The target is arsenate reductase from Gammaproteobacteria.

Target sequence: MSLVTLYHNPNCSKSRQTKALLEKKDVTFTTIEYLKTPLSAEEIMDLASLLGVNVRDMTRSGETAYKEQELAKAGNNQLANAIAVSPILLQRPIVVKGNNARICRPPEKVLELLD

Starting nanobody, numbered sequentially along the chain: QVQLVESGGALVQPGGSLRLSCAASGFTSSIIIMRWYRQAPGKEREWVAAINSRTGFITYEDSVKGRFTISRDDARNTVYLQMNSLKPEDTAVYYCAARVPDPELGPTRYALYSHWGQGTQVTVSS

Nothing here is measured; all structures and effects on binding are a model's predictions.

If the binder undergoes Asn52→Ile, its complex with the target is predicted to form far more readily. This CDR2 residue trades a hydrogen bond to the backbone of target Ser49 for nonpolar packing against Leu50. Binder Arg35 and Tyr37 also engage target Glu42, so the benefit may extend beyond the mutated site. The mutation is kept.

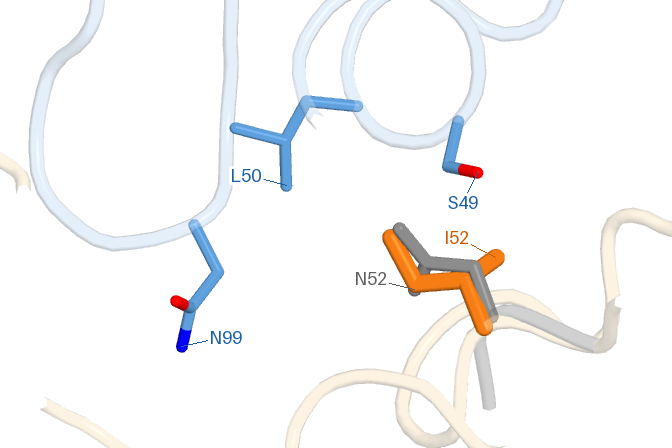
Asn52→Ile near target Ser49, Leu50 and Asn99, with the old binder overlaid on the new pose (old side chain gray, new orange, target blue). Here and below, any dashes link polar atoms that lie close in one sampled model; only those that persist from model to model count as bonds in the text.

Given Arg54→Asn in CDR2, the model expects diminished binding. Either side chain only grazes target Asn99, but binder Tyr110 loses its hydrogen bond to that residue, suggesting an indirect cost.

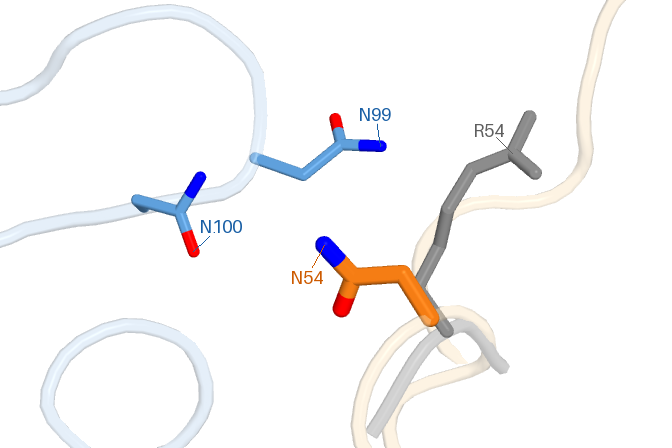
Arg54→Asn beside target Asn99 and Asn100.

Next to the best design so far, the Arg54→Gln/Arg109→Trp/Leu112→Asn variant is predicted to bind worse. Gln54 hydrogen-bonds to target Asn99, Trp109 exchanges a salt bridge with target Glu43 for packing around Tyr7 and Leu50, and Asn112 lets go of target Asp46. The pose also shifts, and no single mutation can be blamed.

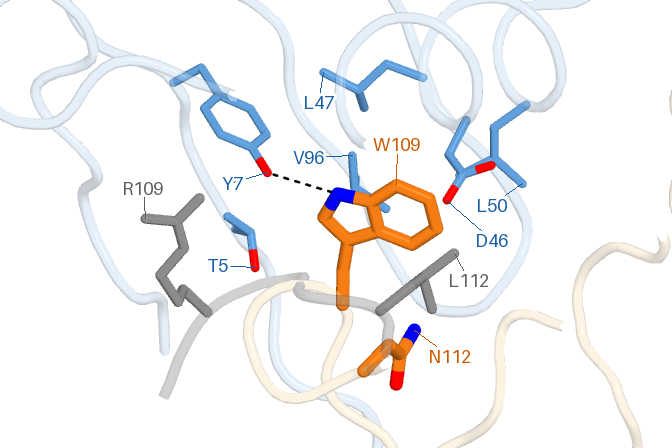
Arg109→Trp and Leu112→Asn near target Tyr7, Asp46, Leu50 and Val96, with the old binder overlaid on the new pose.

With Tyr113→Lys in CDR3, the complex is expected to form more readily. Neither residue touches the target consistently, so the contacts do not explain the gain. Lys113 is carried forward with Ile52.

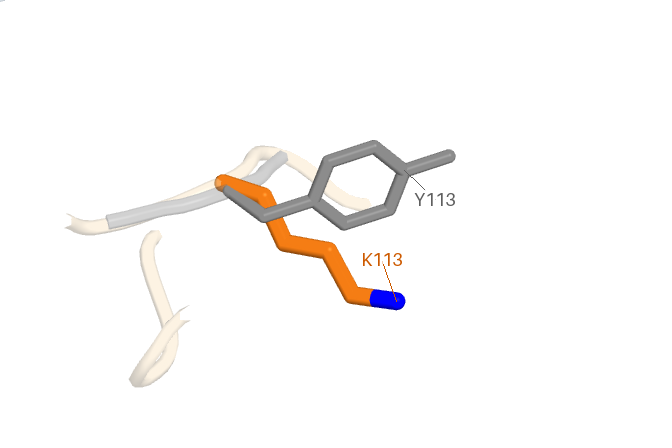
Tyr113→Lys, with no target residue close enough to draw.

Given Tyr110→Leu, modelled binding is greatly diminished. The CDR3 tyrosine lies against target Leu50, Val96 and Asn99, hydrogen-bonds to Asn99, and makes a backbone hydrogen bond to Thr5. Leucine keeps Leu50 but otherwise moves to target Tyr7 and Asp46. This partly polar surface seems to suit a ring bearing a hydroxyl.

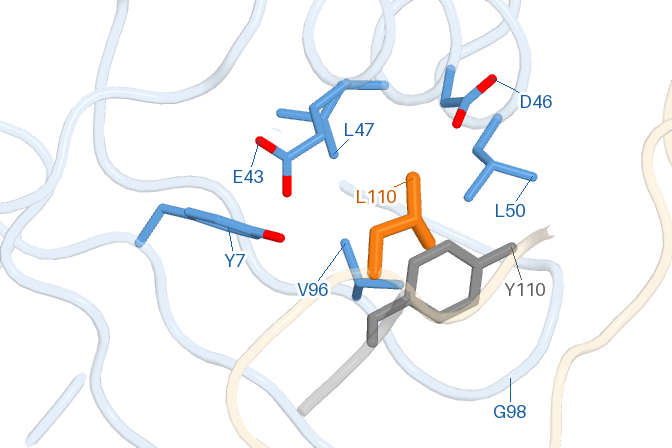
Tyr110→Leu among target Tyr7, Asp46, Leu50 and Val96.

Compared with the best design so far, Arg35→Leu/Arg99→Lys/Thr108→Asp is predicted to bind far worse. Leu35 cannot keep arginine's salt bridges to target Glu42 and Asp46, and Asp108 loses a backbone hydrogen bond to target Thr30. Lys99 pairs with those same acids, apparently without compensating, although the individual effects cannot be separated.

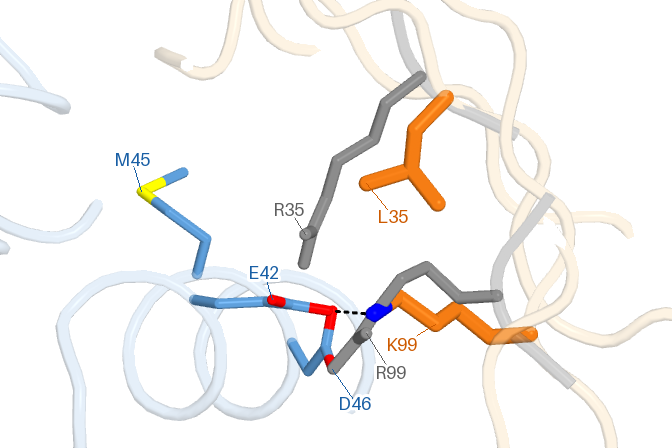
Arg35→Leu and Arg99→Lys facing target Glu42, Met45 and Asp46.

If the binder undergoes Arg109→His, the modelled complex forms far less readily. Arginine reaches from CDR3 to rest on target Ile32 and pair with Glu43. Histidine, shorter and mostly uncharged, settles against target Thr30 instead, suggesting that reach and charge matter here.

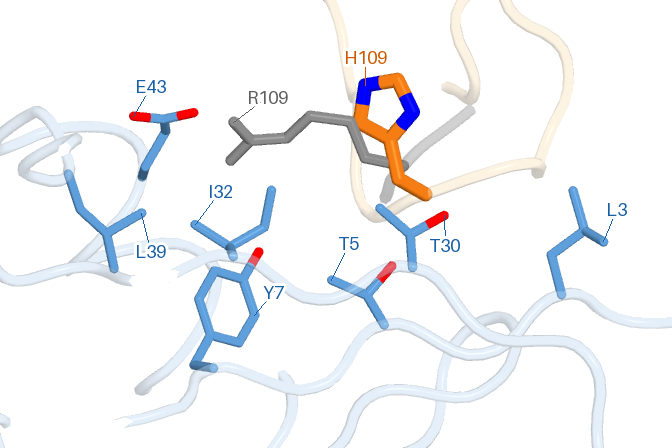
Arg109→His near target Thr30, Ile32 and Glu43.

Given Arg109→Trp alone, the model expects sharply diminished binding. Tryptophan hydrogen-bonds to target Tyr7 and contacts Asp46, Leu47, Leu50 and Val96, but the Glu43 salt bridge disappears. Binder Thr108 and Tyr110 also lose their backbone hydrogen bonds to the target. The bulky ring probably gains its packing at its neighbors' expense.

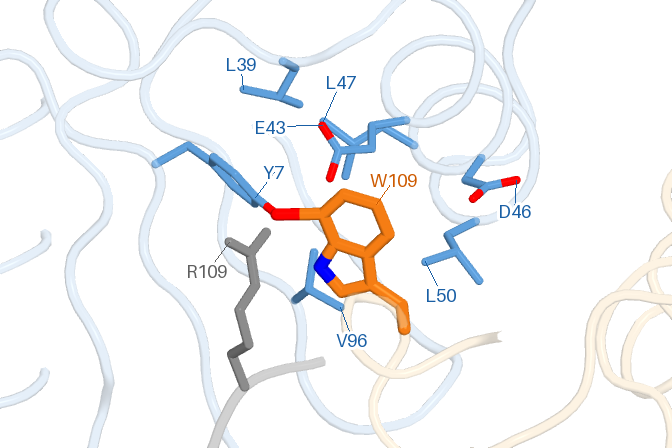
Arg109→Trp near target Tyr7, Glu43, Leu50 and Val96, with the old binder overlaid on the new pose.

Next to the best design so far, the Ile32→Tyr variant binds far worse in the model. This CDR1 residue keeps contact with target Asn99 and adds Gly98, while binder Tyr110 loses its hold on Asn99. The tyrosines may be competing for the same target loop.

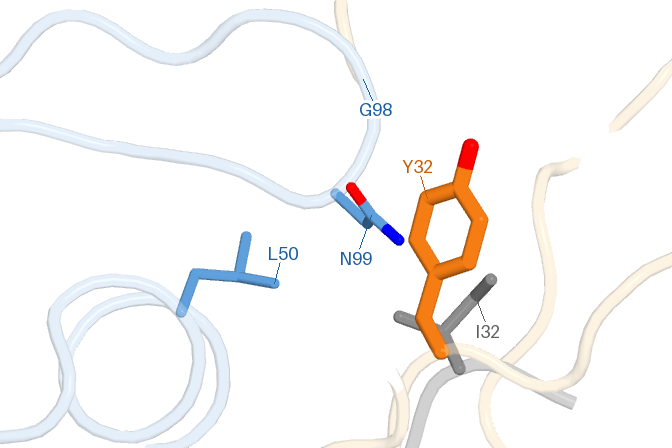
Binder Ile32→Tyr beside target Leu50, Gly98 and Asn99.

With Leu112→Asp in CDR3, the complex is predicted to form much less readily. Leucine rests against target Asp46, where another carboxylate would plausibly be repelled. The variant cannot be placed reliably, so its contacts are unknown.

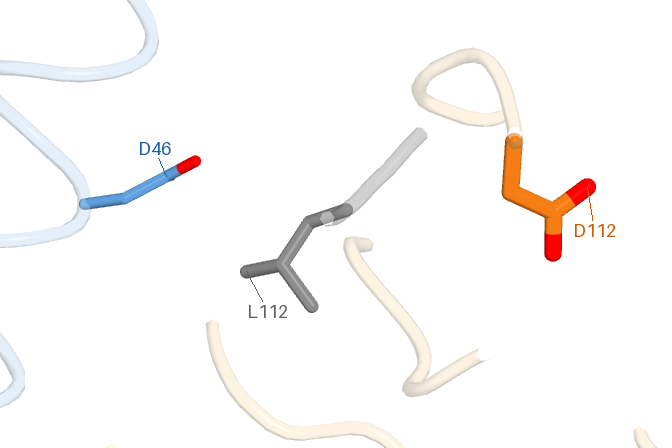
Leu112→Asp beside target Asp46, with the variant overlaid on the earlier design's pose.

Given Arg99→Ile, expected binding is greatly diminished. A nonpolar side chain cannot replace this CDR3 arginine's salt bridge to target Asp46. That loss is a likely cause, though the model again finds no dependable binding arrangement.

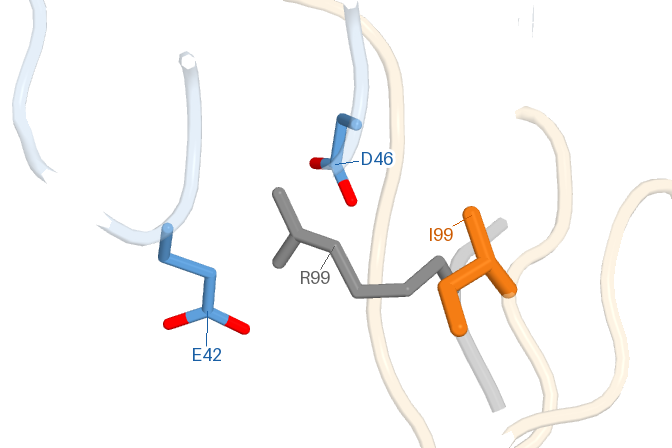
Arg99→Ile with target Glu42 and Asp46.

Against the best design so far, the Gly106→Val variant is predicted to bind worse. Either residue merely brushes target Leu3, but binder Tyr110 stops packing against target Asn99. Glycine may permit a CDR3 backbone shape that branched residues resist.

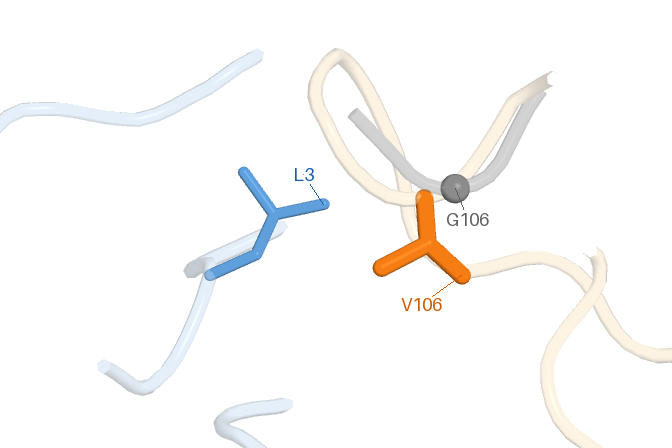
Gly106→Val near target Leu3.

If the binder undergoes Phe57→Gln, the complex is expected to form far less readily. The CDR2 phenylalanine covers target Gly52 and Val53, whereas glutamine retains only Gly52. A flat, nonpolar ring probably fits this loop better than a flexible amide. Binder Arg54 and Tyr110 also lose hydrogen bonds to the target.

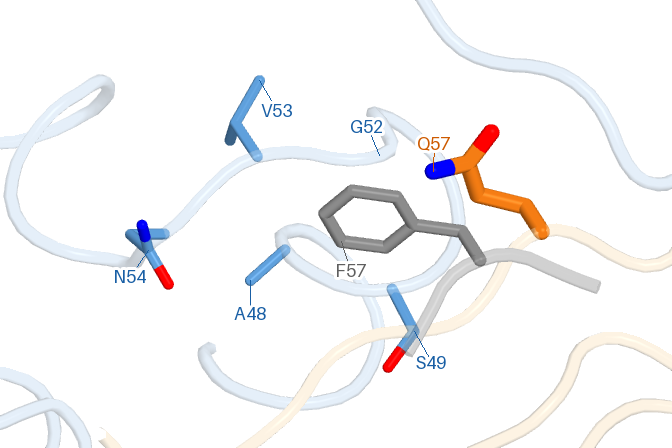
Phe57→Gln beside target Gly52, Val53 and Asn54.

Given Gly106→Ile, the model expects diminished binding. Like valine, isoleucine scarcely reaches target Leu3. The contacts offer no explanation, but the result fits a need for glycine's backbone freedom.

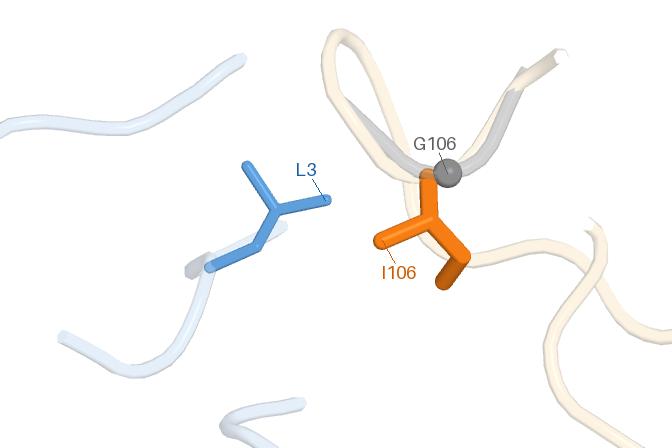
Gly106→Ile near target Leu3.

Next to the best design so far, Ile32→Val/Arg109→Ile/Tyr110→Leu is predicted to bind far worse. Val32 draws back from target Asn99, Ile109 trades the salt bridge to target Glu43 for nonpolar contacts, and Leu110 meets target Tyr7 and Leu47 without tyrosine's hydrogen bonds. Tyr110→Leu is costly alone, but each mutation's share here is unresolved.

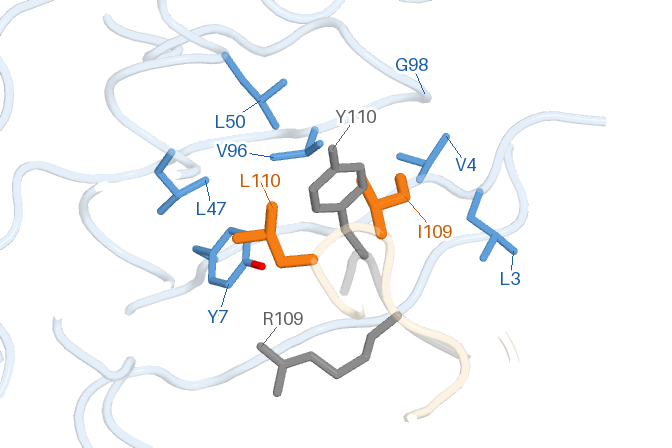
Arg109→Ile and Tyr110→Leu among target Leu3, Val4, Tyr7, Leu47 and Val96.

If the binder undergoes Ile52→Asn/Pro107→Arg/Thr108→Val, the complex is predicted to form more readily. The restored Asn52 hydrogen-bonds to the backbone of target Ser49 in place of isoleucine's packing. Arg107, like proline, only skims target Leu3, and Val108 preserves the backbone hydrogen bond to target Thr30. These contacts do not explain the gain, and the combined change cannot show that asparagine itself beats isoleucine. All three mutations are kept.

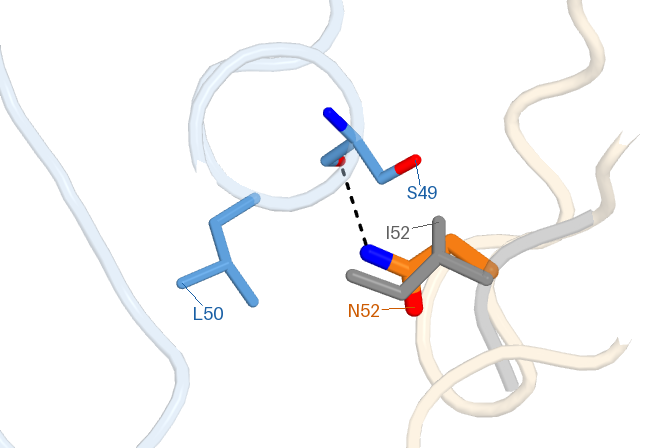
Ile52→Asn beside target Ser49 and Leu50.

Given Arg35→Glu in CDR1, the model expects greatly diminished binding. Arginine pairs with target Glu42 and Asp46 and leans on Met45. Glutamate forfeits these contacts and puts a negative charge near Asp46, probably turning attraction into repulsion.

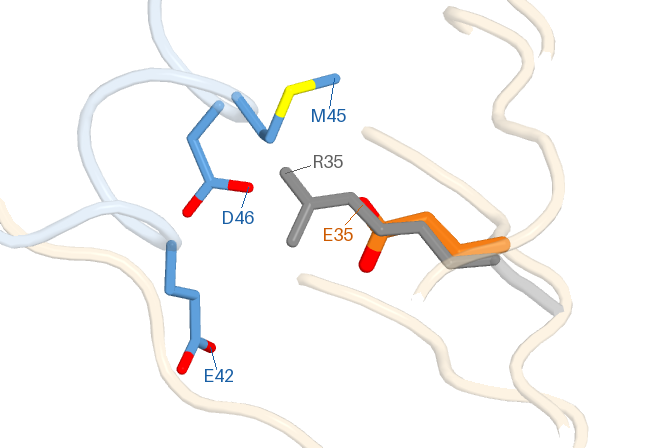
Arg35→Glu facing target Glu42, Met45 and Asp46.

The best design overall differs from the start by Pro107→Arg/Thr108→Val/Tyr113→Lys, with position 52 back to asparagine. It is predicted to bind far better than the starting nanobody, through a confidently modelled interface.

Final sequence: QVQLVESGGALVQPGGSLRLSCAASGFTSSIIIMRWYRQAPGKEREWVAAINSRTGFITYEDSVKGRFTISRDDARNTVYLQMNSLKPEDTAVYYCAARVPDPELGRVRYALKSHWGQGTQVTVSS

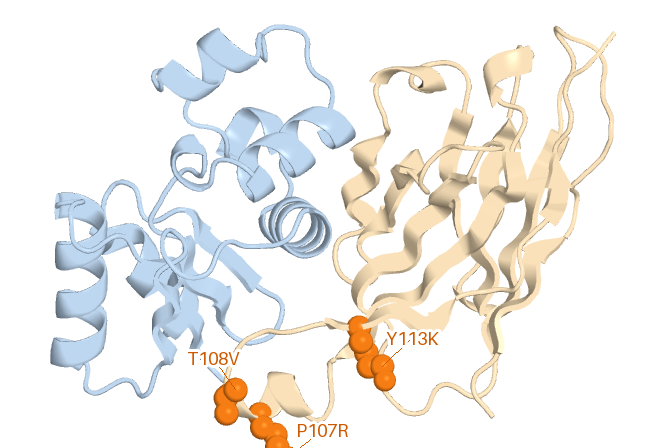
The whole final complex, with the target pale blue, the binder pale orange and side chains that differ from the start as orange spheres.

The predictions favor a binder that meets the target's acidic helix with long, positive side chains: Arg35 for target Glu42 and Asp46, Arg99 for Asp46, and Arg109 for Glu43. Around these they favor aromatic rings, with binder Phe57 on target Gly52 and Val53, and binder Tyr110 spanning target Leu50, Val96 and Asn99. Binder Ile32, Arg54, Gly106 and Leu112 are best left in place.

Lysine is preferred to tyrosine at binder position 113, for no visible reason. At position 52, isoleucine is favored as a lone change, while asparagine does well alongside Arg107 and Val108. The predictions disfavor acidic residues near target Asp46, a bulky ring at binder position 32, branched residues at 106, and added packing that costs a salt bridge or the hydrogen bonds of CDR3.